Substitutions in a minibinder against S-adenosylmethionine decarboxylase proenzyme

The binder covered a surface of Neoroseomonas marina S-adenosylmethionine decarboxylase proenzyme built mainly from β-strands, where valines and aromatic rings lay among polar side chains. All structures and effects on binding described here came from computational prediction, not from experiment.

Target sequence: MPTSSECLVGQQIVLDLYGCDDTLIDDIDHVREAMLGAARAARATIVQEVFHRFAPWGVSGVVVIAESHLAIHTWPERGYAAVDVFTCGTELGLRAAVAHLQAAFRSSDPRLVRLRRGDSRVPLAFEQE

Starting binder, 63 residues in two helices: DEEKDREILRLAFRLSDILGLIIRLAFEARRSGNPEEIRKRARKAAKLYDRVEDELFEVAASQ

The two are predicted to dock like this:
Amino acid sequence: MPTSSECLVGQQIVLDLYGCDDTLIDDIDHVREAMLGAARAARATIVQEVFHRFAPWGVSGVVVIAESHLAIHTWPERGYAAVDVFTCGTELGLRAAVAHLQAAFRSSDPRLVRLRRGDSRVPLAFEQE
Amino acid sequence: DEEKDREILRLAFRLSDILGLIIRLAFEARRSGNPEEIRKRARKAAKLYDRVEDELFEVAASQ
């Protein structure tokens, strides 16, 4: 019996952050701290984290948590960061993680898409916000 | 250690690519006259996503 307080297992969240501060999303240490902070804001148990900075621009990374993972790829030349979040413990935790990342990268235009992968006979469903 | 980290990152990139495909297929299905074929492709991609994610957890949890 599903309730609003239960874990949102099987849901993918795509957070597209436009209008980010170019310097902050090209700074691997800042990106790492922001992603770890988002995981903590969602009350996730962090298992592992890996981050890599690309030449000439951009950072990619992943935070592996007990329930799932968060991944990020940045394009500083476009002021853009793409964040993938596969499920979180609660809706409150998800929104806290999103708010943390938007603030950390100073995004002026955050866009969120939810993708629910469900029943094999039901089309994939998603929501935009 | 370094090899493990590299594998974790590689798998994470793979997952992001598959997710992007699933999302693009979902948008395409909304505009298609033949959404069943697109749904079939999306279910296949979702199954692949699950296998790759399992591998990520196994690598991350290893020793």

Each step altered the best design so far, termed the parent, and was compared with it.

The first step made F57I in helix 2, where the phenylalanine lay against target V64, E67 and S68. The substitution was predicted to be favorable and was kept. I57 touched only E67, while binder L15 and Y49 gained contact with target H69. The smaller side chain may have let the helices settle around that histidine.

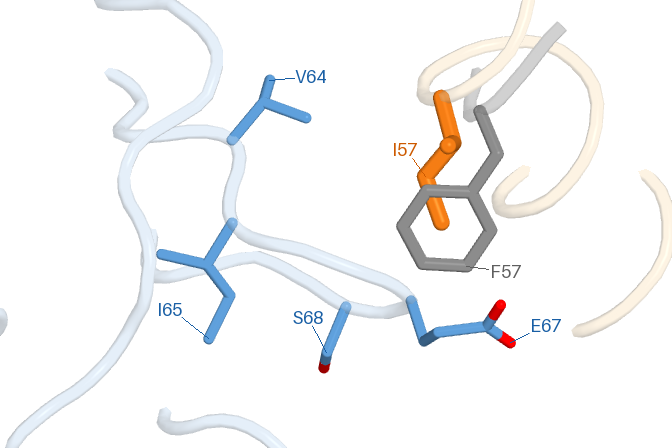
F57I beside target V64, E67 and S68, with the old side chain gray, the new one orange and target residues blue. Throughout, dashed lines are the polar contacts of just the one model drawn; the description keeps to bonds found in a majority of the models.

Step 2 combined F27W and L56K. F27 had rested on target F126, and L56 on target V64 and H69. The model suggested much lower affinity than before. The variant could not be placed reliably; a charged lysine beside valine was a plausible cause, although the bulkier tryptophan could have contributed.

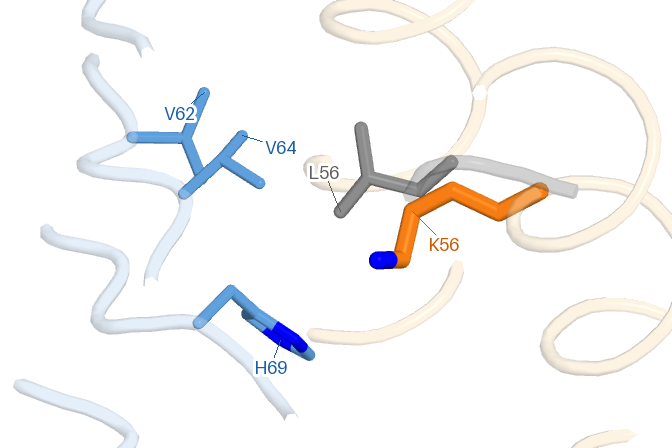
L56K near target V62, V64 and H69.

Step 3 made I8L in helix 1, where isoleucine met target Q48 and V50. Seemingly, the variant's computed affinity was far below the parent's. No dependable binding mode emerged, and the contacts did not explain so large a response to so conservative a change.

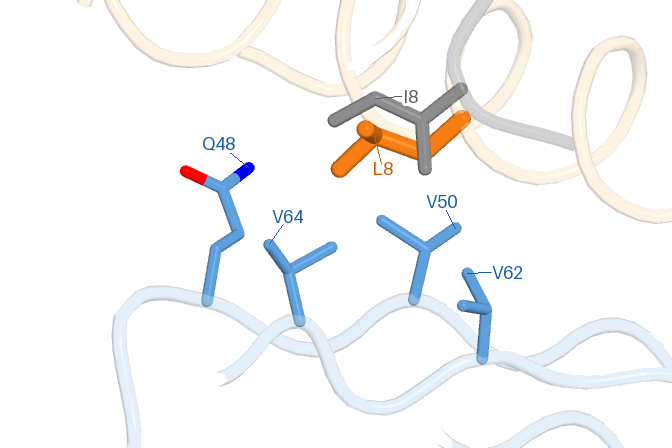
I8L, laid onto the parent's pose, near target Q48 and V50.

Step 4 introduced I22L, D50Y and L56V. I22 had touched target L115, D50 had formed a salt bridge with target R117, and L56 had covered target V64 and H69. Together they rendered the binder much less potent in the prediction. Its placement became uncertain. Tyrosine could not reproduce the charge pair and valine had less reach than leucine, but no single cause was isolated.

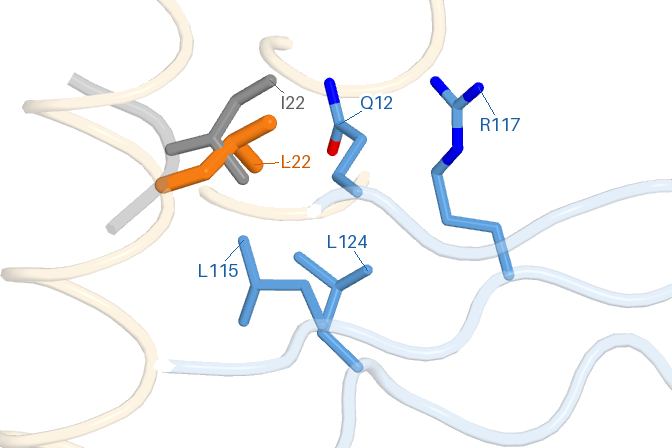
I22L near target Q12, L115, R117 and L124.

Step 5 paired I23V with A26M in helix 1. Both original residues contacted target F126, and A26 also met L124. This variant's binding was assessed as stronger than the parent's in the model, and both substitutions were carried forward. V23 only grazed target V14 and L115, M26 lay on L124 and F126, and binder F27 gained target Q128, although some helix 2 contacts were lost. Flexible methionine may have filled this hydrophobic patch better than alanine, with valine making room.

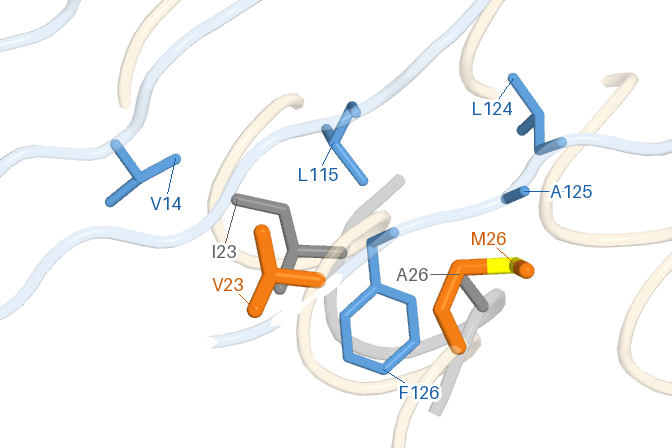
A26M and I23V near target V14, L115, L124 and F126.

Step 6 made R24E and F27E. R24 had no persistent partner, whereas F27 touched target F126 and Q128. With both glutamates in place, predicted binding stayed about level, and the parent was retained. E24 remained out of contact and E27 kept only F126, suggesting that an aromatic ring was not essential at position 27.

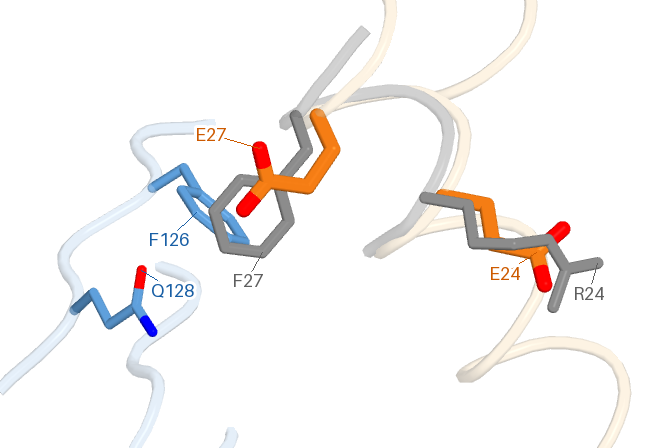
F27E and R24E, with target F126 and Q128.

Step 7 combined F13N, D17R and R30E in helix 1. F13 had contacted target F54, S60 and H73, D17 had no steady partner, and R30 lay on target F126. The set was computed to be favorable and entered the parent. N13 only brushed H73, R17 stayed free and E30 still met F126, while binder E53 lost target F86. These contacts did not account for the gain, but the F13 ring appeared dispensable.

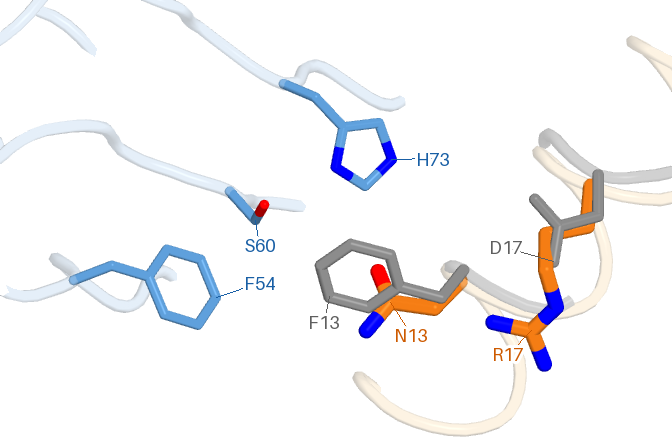
F13N and D17R, with target F54, S60 and H73.

Step 8 introduced D5R and I8Q. D5 had touched target V50, and I8 both Q48 and V50. The model put affinity far lower than before. It found no convincing arrangement, perhaps because glutamine covered the valine less well than a hydrocarbon side chain, or because the charge reversal was disruptive.

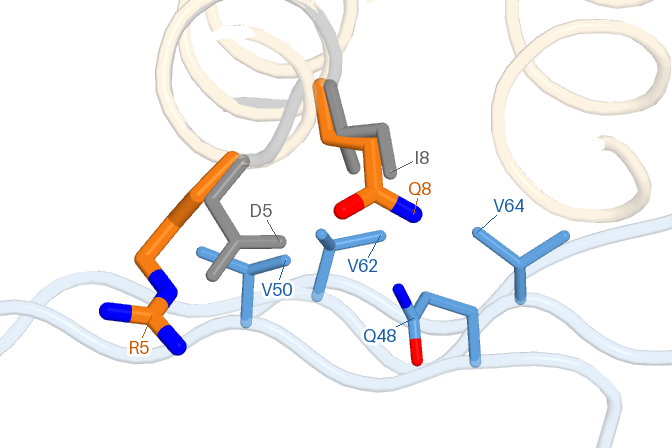
I8Q and D5R, laid onto the parent's pose, near target Q48 and V50.

Step 9 made L9S and E53R. L9 had lightly touched target V50, H52, S60 and G61, while E53 hydrogen-bonded to target S68 and H69, including the latter's backbone. The variant's predicted affinity appeared far below the parent's. No reliable pose resulted. Arginine could not accept hydrogen bonds as glutamate had, and serine removed nonpolar surface, so either might have been responsible.

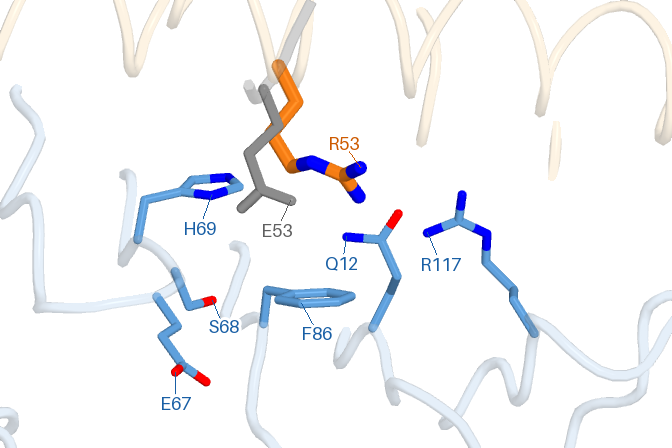
E53R near target E67, S68, H69 and F86.

Step 10 combined M26H, E53D and L56I. M26 had lain on target L124 and F126, E53 had bonded to target S68 and H69, and L56 had met target V64 and H69. In the model, these made the binder far less potent. H26 kept only F126, D53 kept only a hydrogen bond to H69, and I56 scarcely reached V64. Binder F27 and E30 also left F126, so poorer packing at both ends of the interface was a likely cause.

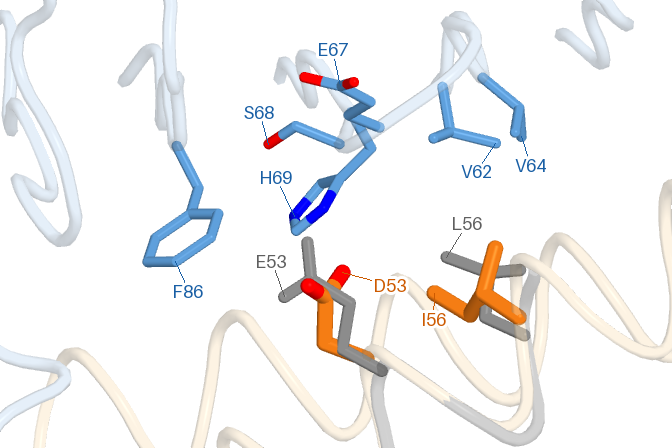
E53D and L56I near target V64, S68 and H69.

Step 11 paired L9G with N13Q. L9 had skimmed target V50, H52, S60 and G61, and N13 had just reached target H73. Binding was computed to be much weaker than the parent's. The variant had no well-defined position on the target. Glycine removed a side chain and tends to destabilize helices, making it the likelier cause, though it was not tested alone.

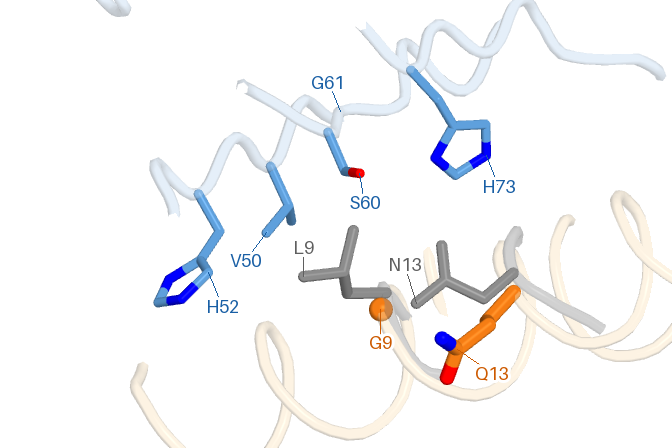
L9G and N13Q, laid onto the parent's pose, near target V50, H52 and H73.

Step 12 made I8A and E53M, replacing the residue on target Q48 and V50 and the one bonded to target S68 and H69. With these in place, predicted binding fell sharply. The pose was unresolved. Alanine offered little to cover V50 and methionine lacked the carboxylate, so both ends of the exchange were plausible liabilities.

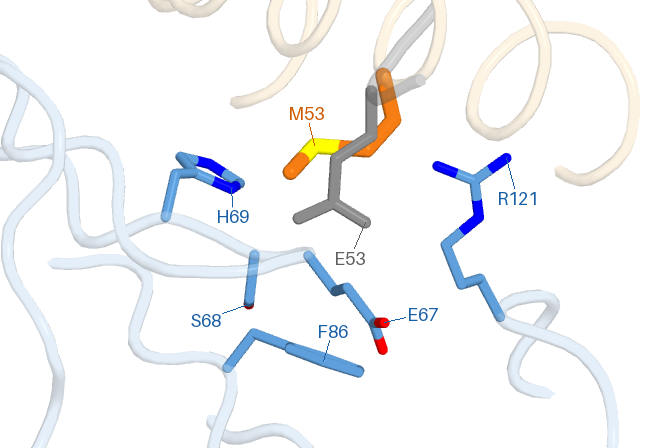
E53M near target E67, S68, H69 and F86.

Step 13 made R43F in helix 2, where arginine rested on target L124. The substitution was predicted to be unfavorable. F43 met target P123 instead, and binder E53 regained target F86. The rigid ring may have followed this loop less well than the flexible arginine.

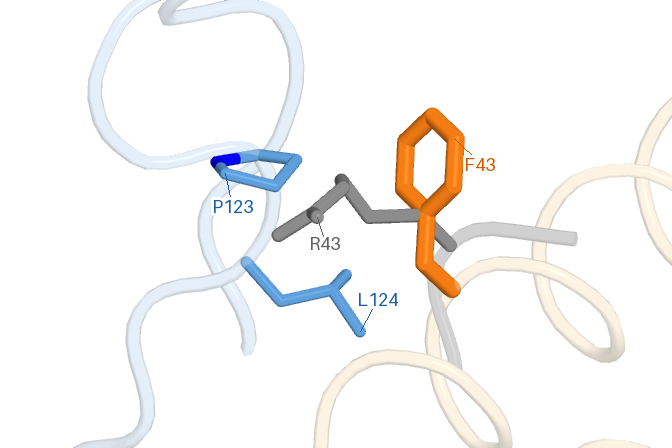
R43F beside target P123 and L124.

Step 14 introduced E30P and A46P. E30 had touched target F126, and A46 had a backbone hydrogen bond with target R117. The model suggested lower affinity than before. P30 lost steady contact, whereas P46 preserved the bond. Proline lacks the amide hydrogen needed within a helix, so local distortion was a reasonable explanation.

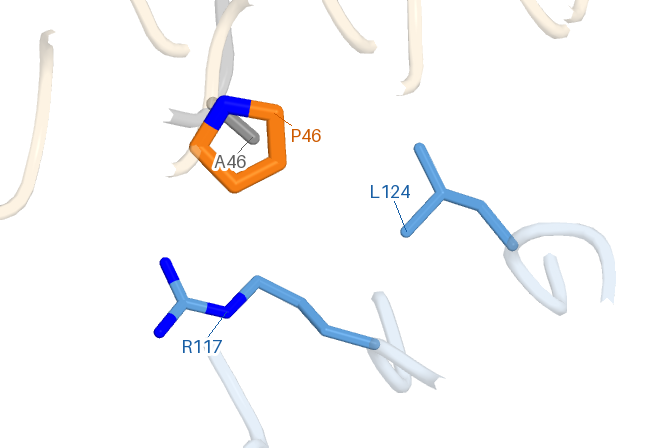
A46P near target R117 and L124.

Step 15 combined I8L and F27Y. I8 had contacted target Q48 and V50, and F27 target F126 and Q128. The variant's modelled affinity was higher than the parent's, and both substitutions were kept. L8 and Y27 retained the same partners. Tyrosine's hydroxyl may have suited the polar Q128, though no new hydrogen bond appeared. Since I8L alone had fared very poorly in step 3, its effect seemed to depend on the surrounding sequence.

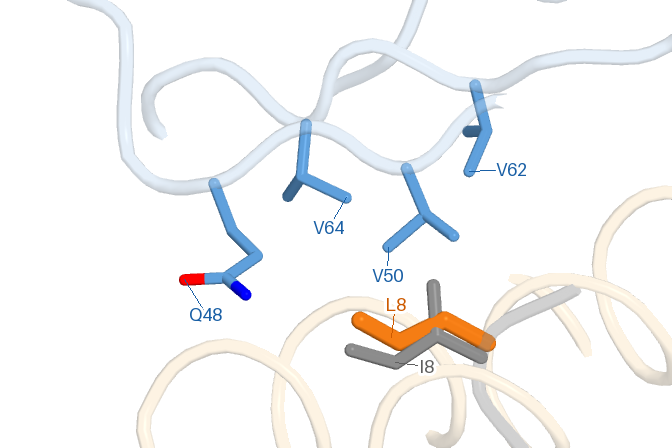
I8L beside target Q48, V50, V62 and V64.

Step 16 made L15Y in helix 1, where leucine lay against target H69. This rendered the binder much less potent in the prediction. Y15 still touched H69 and binder K4 gained a hydrogen bond to target Q48, but the binder lost the bonds from Y49 to H69 and from A46 to R117, along with the M26 contact with L124. The larger ring probably crowded the center and displaced its neighbors.

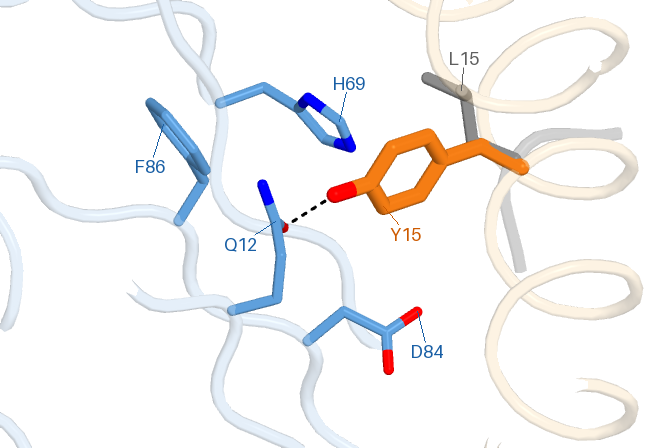
L15Y near target Q12, H69, D84 and F86.

Step 17 revisited E53D and L56I, this time leaving M26 intact. E53 had hydrogen-bonded to and rested on target H69, and L56 had touched V64 and H69. Binding was again computed to be far weaker than the parent's. D53 kept the hydrogen bond and formed a salt bridge with target R121, but neither new residue lay against H69, and I56 made only slight contact with V64. The added charge pair apparently could not offset the lost packing.

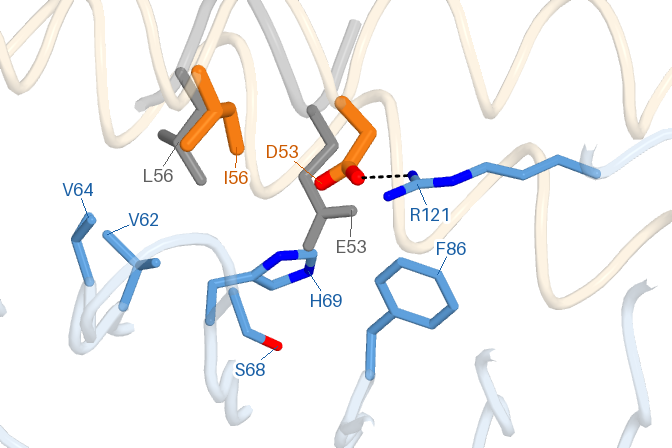
E53D and L56I near target V64, H69 and R121.

Step 18 made A42F in helix 2, where alanine grazed target L124. With phenylalanine in place, predicted binding fell. F42 found no steady partner, suggesting that its bulk could not be used against this loop.

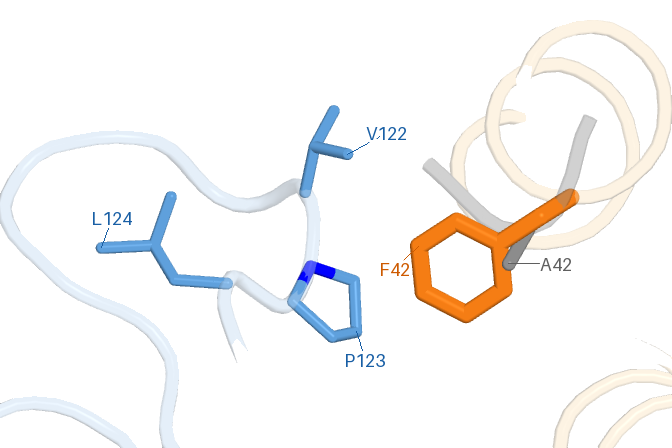
A42F near target V122, P123 and L124.

The best design was that of step 15, predicted to bind far better than the start and with a confidently modelled interface. It carried I8L, F13N, D17R, I23V, A26M, F27Y, R30E and F57I.

Final sequence: DEEKDRELLRLANRLSRILGLIVRLMYEAERSGNPEEIRKRARKAAKLYDRVEDELIEVAASQ

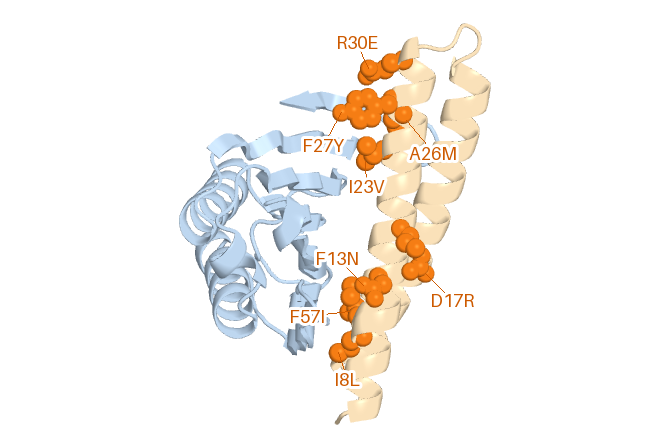
The final complex, with the target pale blue, the binder pale orange and side chains differing from the start as orange spheres.

Overall, the predictions favored aliphatic binder residues at 8 and 9 over target V50, and methionine at 26 with tyrosine at 27 on the target patch of L124, F126 and Q128. Around target H69, they favored leucines at binder positions 15 and 56, glutamate at 53 and a hydrogen-bonding tyrosine at 49, with isoleucine nearby at 57. The best design also retained binder L19 on target V14 and F86, S16 hydrogen-bonded to target H73 and D84, and D50 paired with target R117, although none was varied alone. The predictions disfavored aromatic rings at binder positions 15, 42 and 43, the pair of helical prolines, and combinations that shrank 8 or 9 or replaced E53 or L56.